Client: The target is an iron-containing alcohol dehydrogenase from Gammaproteobacteria: GYVHSMAHQLGGVYDLAHGLCNAILLAEVSHFNAKQVPERFVDIAKAMGIDTAAMTQEQAVNAALEAIDGLSAAVGTKQRLADLGVTEDKLAFMAQNALNDACSLTNPRKASLEEIVAIFKARM

The starting minibinder is: SRQEIEQYIITFLAILVEGPDPEEYPEAAEEVPGDSELDRLFREAIREGSEESLLEAVRAMMRELS

A model of the two together, with the target as the first chain:
């Protein structure tokens, strides 16, 4: 999906480590995809140790997203893409190549070019 | 190490949020050169690639962090 296809672009254009790119992109892509597959995020919440028994689906999804945000921060992804050398003039190029990447075919929520650019911009 | 465990969890979550596809993720298993118990758990979960196996791997690794 989009974590991997976008990470491929950051690695190819800016020589950034794949694991770092995954960690930077995971939170924002998760927020995007949760609108399409909320039940999967309930399962993720349970796997991360969250007690969802008294939660609505929306509450459990939000708890999973907050846990993902926390994990990304713990791995050191408080770095912004701009601080790593990423520039806004290449975002559209990378977004188009990410959408053309075969890895994008499995993403549960389909994004426009503009939506992928916005995901990159949210992490600038 | 803690950072290795956190990075493995991030990799599992990336696959889970995107939808598991066993044909797409064999390269992730190849990125783990070690032979520790943790490295083997990571590779086995990635190669199986099912939602259930990945969720169980996340559970196991979250316990290692606690």
């Amino acid at each position: 999906g989009y974590v991997h296809s976008m990470a491929h672009q950051l690695g190819g254009v800016y020589d950034l480590a794949h694991g770092l790119c995954n960690a930077i992109l995971l939170a924002e892509v998760s927020h995007f995809n949760a609108k399409q597959v909320p039940e999967r995020f309930v399962d993720i919440a349970k796997a991360m140790g969250i007690d969802t028994a008294a939660m609505t689906q929306e509450q459990a999804v939000n708890a999973a997203l907050e846990a993902i945000d926390g994990l990304s921060a713990a791995v050191g992804t408080k770095q912004r893409l701009a601080d790593l050398g990423v520039t806004e003039d290449k975002l559209a190029f990378m977004a188009q190549n990410a959408l053309n990447d075969a890895c994008s075919l499995t993403n549960p929520r389909k994004a426009s070019l503009e939506e992928i650019v916005a995901i990159f911009k949210a992490r600038m | 190490s803690r950072q290795e465990i956190e990075q493995y969890i991030i990799t599992f979550l990336a696959i889970l949020v995107e939808g598991p596809d066993p044909e797409e993720y064999p390269e992730a298993a190849e990125e783990v050169p070690g032979d520790s118990e943790l490295d083997r758990l990571f590779r086995e979960a990635i190669r199986e690639g099912s939602e259930e196996s990945l969720l169980e791997a996340v559970r196991a690794m979250m316990r290692e962090l606690s």

Consultant: Every structure and outcome here is computed, not measured.

Client: In the binder's first helix, Glu18 hydrogen-bonds to the target's Gly1, Val3 and His4. Should glutamate 18 to aspartate be avoided?

Consultant: No, it boosts predicted binding and becomes the running best. Asp18 keeps those bonds and adds the backbone of target Tyr2. The shorter side chain probably seats its carboxylate better against the backbone NH groups starting that target helix.

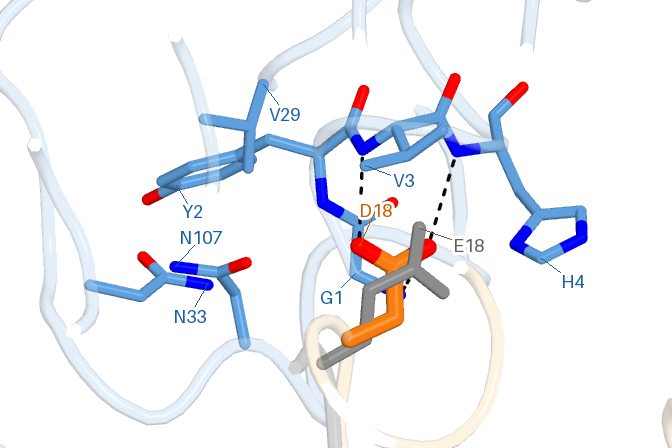
Glutamate 18 to aspartate beside target Gly1 to His4, with the old side chain gray, the new orange and target residues blue. Only one of the repeated predictions is pictured each time, with dashes for its possible hydrogen bonds; the text counts only contacts that most of the models share.

Client: Nearby, binder Leu16 touches target Ile44 and Arg40. Is the leucine 16 to phenylalanine mutant worse than the running best?

Consultant: Yes, its predicted binding is worse. The ring rests on both residues, but binder Leu13 loses target Met48, suggesting that the bulk displaces neighboring contacts.

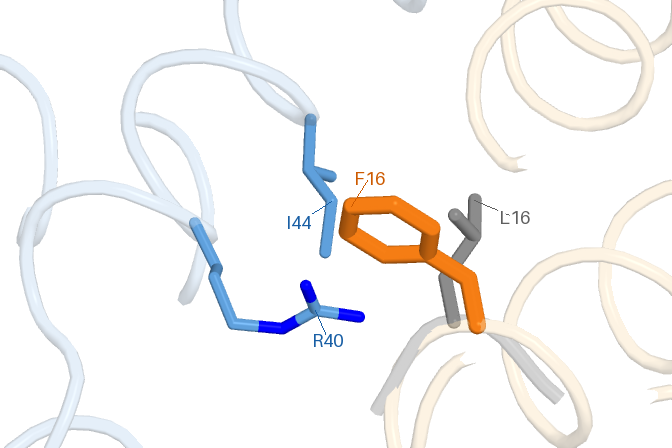
Leucine 16 to phenylalanine, with target Arg40 and Ile44.

Client: On the same helix, Ala14 sits against target Val3. Which way does affinity move with alanine 14 to phenylalanine?

Consultant: Predicted affinity stays about level, so alanine remains. The ring also reaches target Asn22, but binder Asp18 loses its bond to the target's His4 side chain, perhaps canceling the gain.

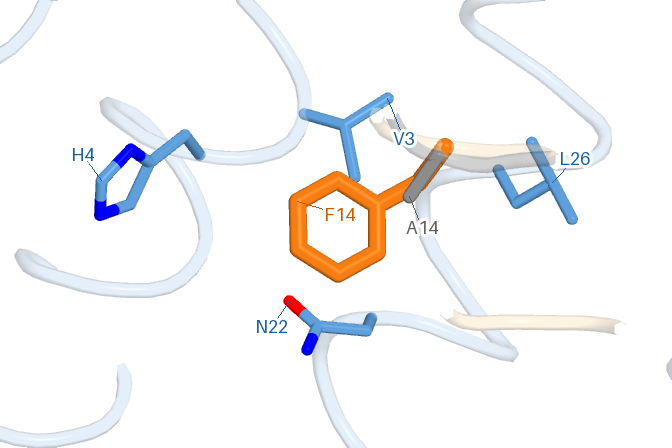
Alanine 14 to phenylalanine, with target Val3 and Asn22.

Client: In the following loop, binder Gly19 has a backbone hydrogen bond with target Thr106. Does glycine 19 to glutamate retain less affinity?

Consultant: No, it is predicted to hold more and becomes the running best. Glu19 hydrogen-bonds to target Gly1 and Thr106, and through its backbone to Arg40. The carboxylate likely anchors the loop as glycine cannot.

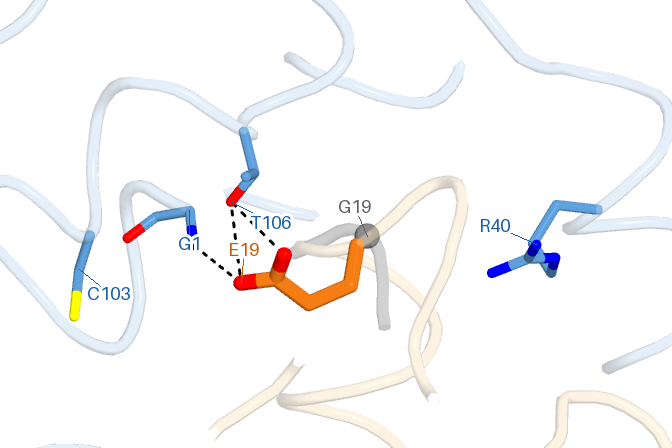
Glycine 19 to glutamate, with target Gly1, Arg40 and Thr106.

Client: Thr11, in the binder's first helix, has no steady target contact. With threonine 11 to aspartate, would binding suffer?

Consultant: Yes, severely, in the prediction. Asp11 gains a hydrogen bond to target Asn22, but binder Pro20 leaves target Pro108. Aspartate is unfavorable mid-helix and costly to shield from water, which may outweigh the bond.

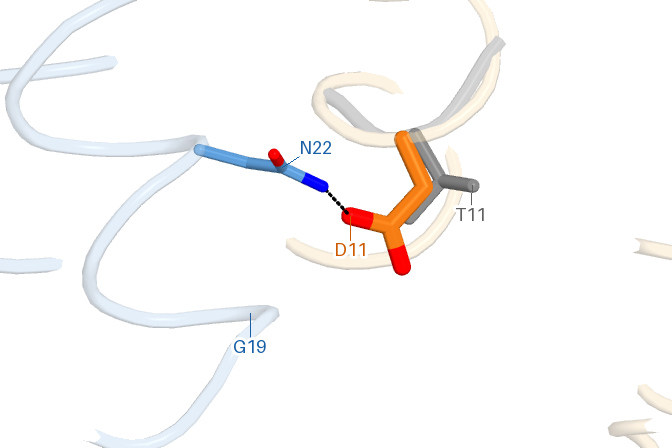
Threonine 11 to aspartate, with target Gly19 and Asn22.

Client: A turn along, Ile15 only grazes target His4. Should isoleucine 15 to leucine be avoided?

Consultant: Yes, predicted binding drops sharply. Leu15 settles against His4, while binder Glu19 loses its bonds to target Gly1, Arg40 and Thr106. The altered branching may push the loop out of place.

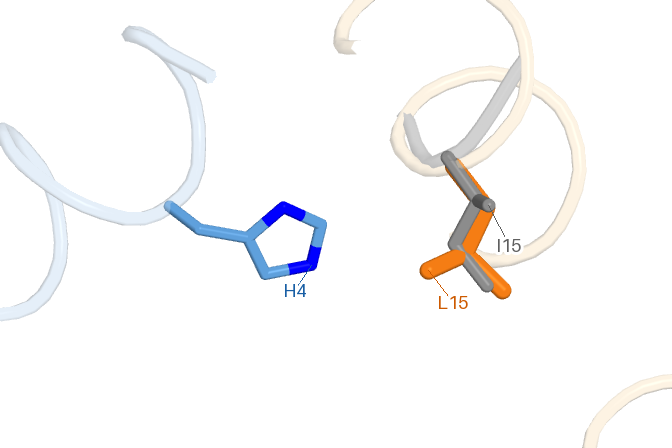
Isoleucine 15 to leucine, with target His4.

Client: In the binder's fourth helix, Glu51 forms a salt bridge with target Arg40 but lies near the like-charged Asp43. Is glutamate 51 to proline worse?

Consultant: Yes, it is modelled to bind less well. Proline only brushes Arg40, and binder Glu19 loses target Gly1 and Thr106. The salt bridge seems worth the nearby repulsion, though proline's rigidity may also matter.

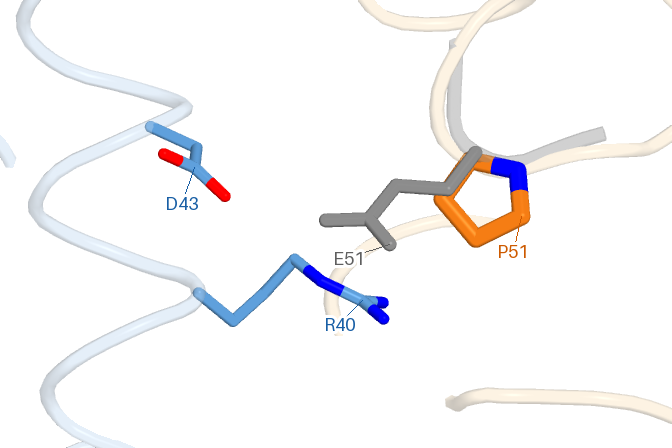
Glutamate 51 to proline, with target Arg40 and Asp43.

Client: Glu27, in the binder's second helix, has no lasting target contact. Where does affinity go with glutamate 27 to arginine?

Consultant: Upward, by prediction, making this the running best. Arg27 merely skims target Cys103 and Thr106, but binder Glu24 now rests on Thr106, and binder Glu31 meets target His4 and His8. The benefit looks indirect: a positive charge may steady this acidic helix.

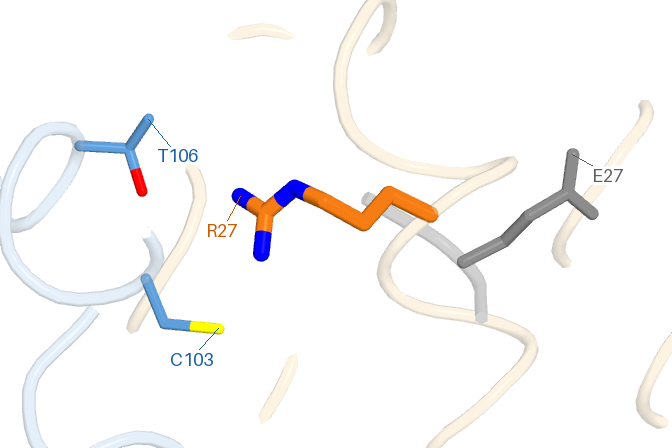
Glutamate 27 to arginine, with the old binder overlaid on the new pose beside target Cys103 and Thr106.

Client: The binder's loop residue Pro20 lies against target Pro108. Does proline 20 to alanine retain less affinity?

Consultant: Yes, less is predicted. Alanine keeps that contact and adds backbone bonds with target Arg40 and Thr106, though binder Ala14 leaves target Val3. Proline's stiffness may help preshape the loop.

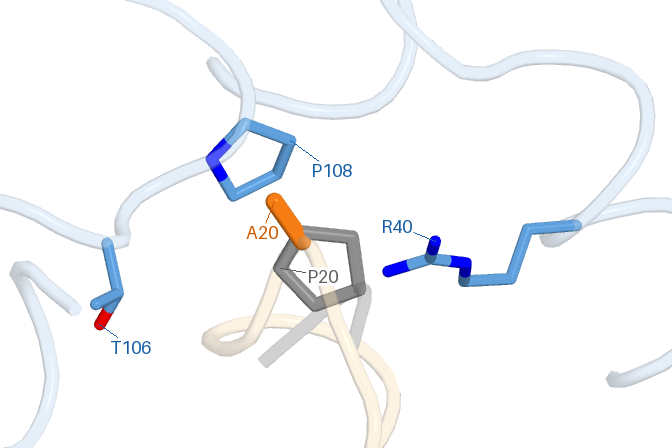
Proline 20 to alanine, with target Arg40, Thr106 and Pro108.

Client: Early in the first helix, Glu6 leans on target Leu71. Would binding suffer with glutamate 6 to glutamine?

Consultant: No, it is expected to hold steady, and glutamate stays. Glutamine makes the same contact, so charge seems unimportant here.

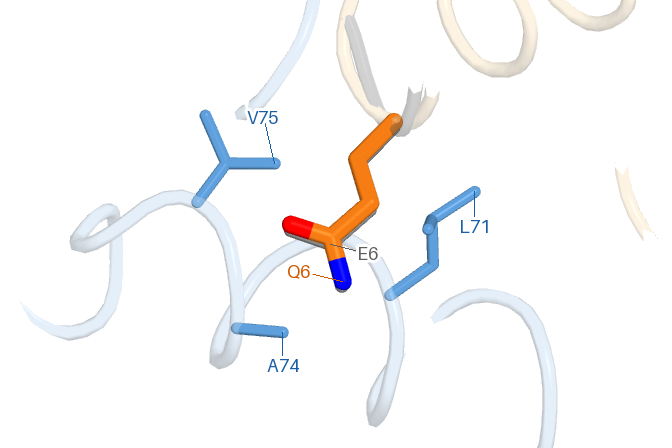
Glutamate 6 to glutamine, with target Leu71, Ala74 and Val75.

Client: Its neighbor Ile5 makes no steady target contact. Should isoleucine 5 to leucine be avoided?

Consultant: Not necessarily; it is predicted to be neutral, and the running best stands. Leucine also stays clear of the target, which probably explains the tolerance.

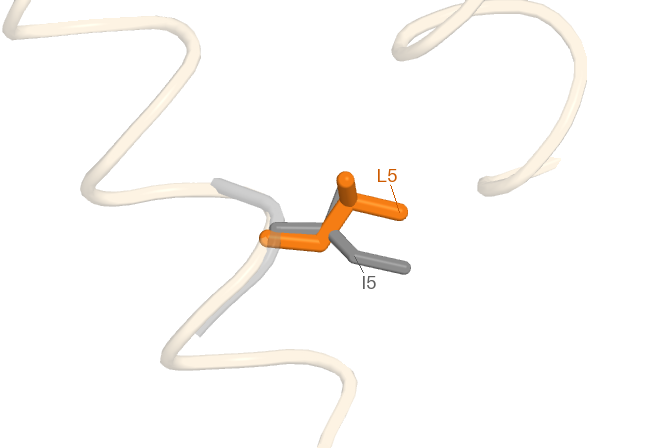
Isoleucine 5 to leucine, with no target residue close enough to draw.

Client: In the second helix, Tyr25 lightly touches target Arg40. Is the tyrosine 25 to histidine mutant worse?

Consultant: Yes, far worse in the prediction. His25 has no steady target contact, binder Glu24 loses target Thr106, and binder Glu31 loses target His4 and His8. Tyrosine may brace this helix from within the binder.

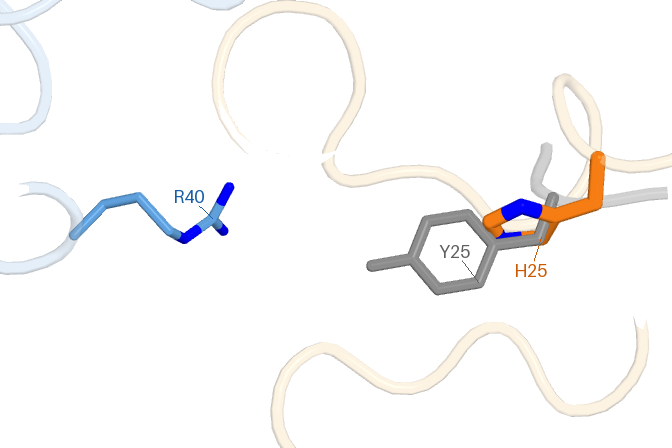
Tyrosine 25 to histidine, with target Arg40.

Client: Asp21, in the binder's loop, holds no steady target contact in the running best. Which way does aspartate 21 to proline move affinity?

Consultant: Downward, as computed. Proline reaches target Cys103, but binder Glu19 loses its bonds to target Gly1 and Thr106. Restricting the backbone here probably distorts the loop.

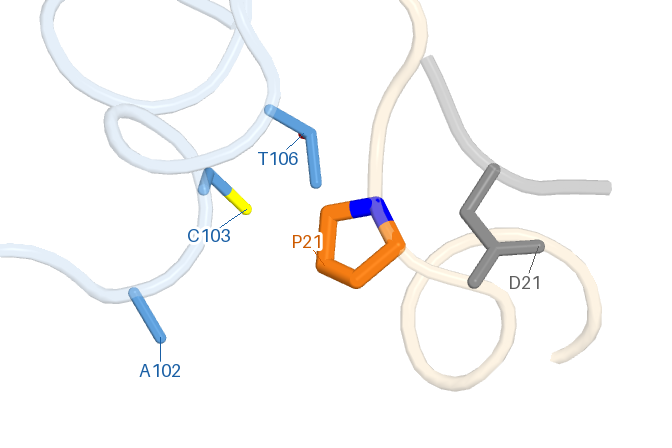
Aspartate 21 to proline, with the old binder overlaid on the new pose beside target Cys103 and Thr106.

Client: Asp18, ending the first helix, bonds to the target's backbone from Gly1 to His4. Does aspartate 18 to threonine retain less affinity?

Consultant: Yes, much less is predicted. That network disappears, leaving contact with target Gly1 and a backbone bond to Arg40. Since glutamate also bonded there, the site appears to need a carboxylate, preferably the shorter one.

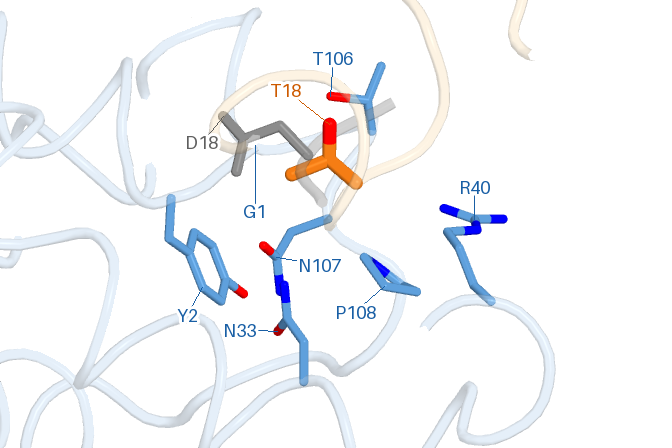
Aspartate 18 to threonine, with target Gly1, Tyr2 and Arg40.

Client: The loop's Glu19 hydrogen-bonds to target Gly1, Arg40 and Thr106. Would binding suffer with glutamate 19 to tyrosine?

Consultant: Yes, predicted binding suffers. The ring lies against target His4 and Thr106, but of those bonds only the backbone one to Arg40 survives. Like glycine, tyrosine lacks the carboxylate that seems to matter.

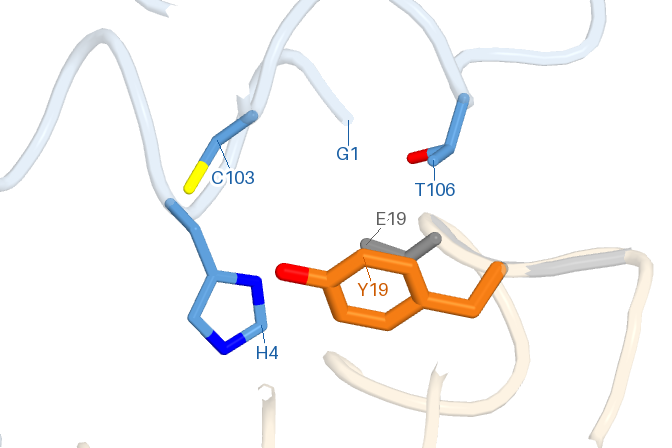
Glutamate 19 to tyrosine, with target Gly1, His4 and Thr106.

Client: Midway along the first helix, Leu13 nestles among target Leu26, Ile44 and Met48. Should leucine 13 to valine be avoided?

Consultant: Yes, modelled binding drops. Valine keeps Leu26 and touches target Ile68, but loses Ile44 and Met48, probably underfilling this hydrophobic pocket.

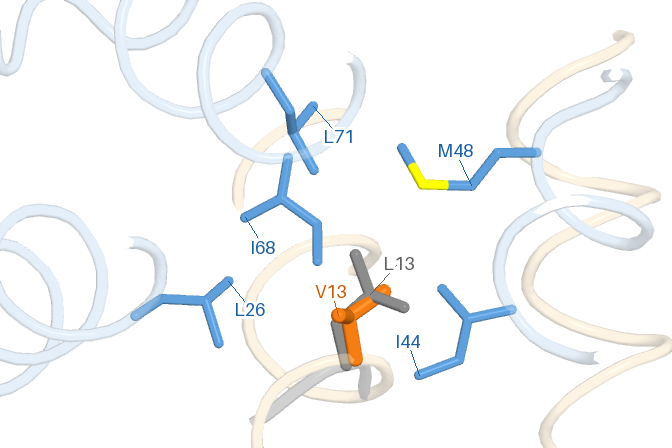
Leucine 13 to valine, with target Leu26, Ile44, Met48 and Ile68.

Client: In that same pocket, is leucine 13 to tyrosine worse than the running best?

Consultant: Yes, it is predicted to be far worse. No reliable bound arrangement emerges, so its contacts are unknown. A large ring with a polar hydroxyl may not fit where leucine does.

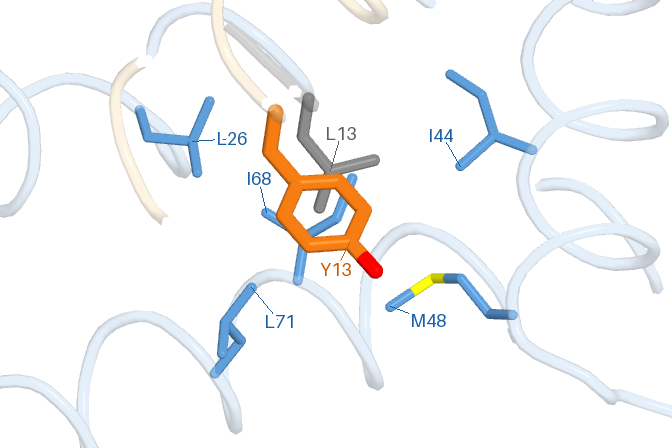
Leucine 13 to tyrosine, with target Leu26, Ile44 and Met48.

Client: Which design comes out best overall?

Consultant: The one combining glutamate 18 to aspartate, glycine 19 to glutamate and glutamate 27 to arginine. It is predicted to bind far better than the start, with a confidently modelled interface: SRQEIEQYIITFLAILVDEPDPEEYPRAAEEVPGDSELDRLFREAIREGSEESLLEAVRAMMRELS

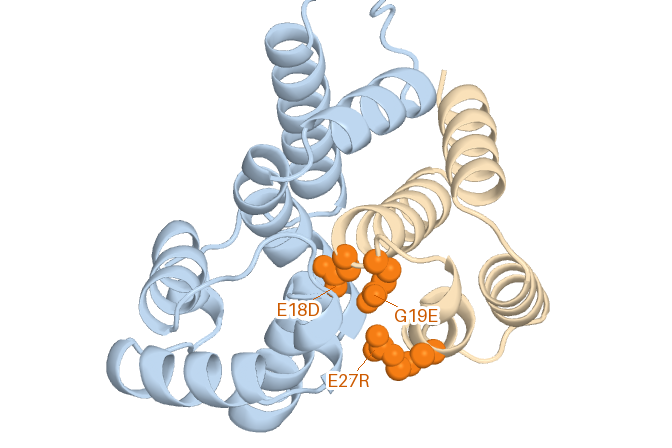
The final complex, with the target pale blue, the binder pale orange and the changed side chains as orange spheres.

Client: What does this target want from a binder?

Consultant: The predictions favor a hydrophobic helix face ending in an acidic anchor. Binder Ile10, Leu13 and Val17 surround target Leu26, with leucine the best size tried at 13. Binder Leu55, Val58 and Met62 extend the nonpolar contact over target Ile44, Ala47 and Met48, though they are untested, as are Ile10 and Val17.

For the anchor, the predictions favor binder Asp18 against the target's Gly1 to His4 backbone, and Glu19 linking target Gly1 and Thr106. Binder Glu51 pairs with target Arg40, while binder Pro20, Tyr25 and Arg27 appear to keep the loop and second helix positioned.

They disfavor dropping the carboxylate at binder position 18 or 19, valine or tyrosine at 13, aspartate at 11, leucine at 15, phenylalanine at 16, and proline at 21 or 51. Here, a new contact is rarely predicted to pay if it disturbs the existing ones.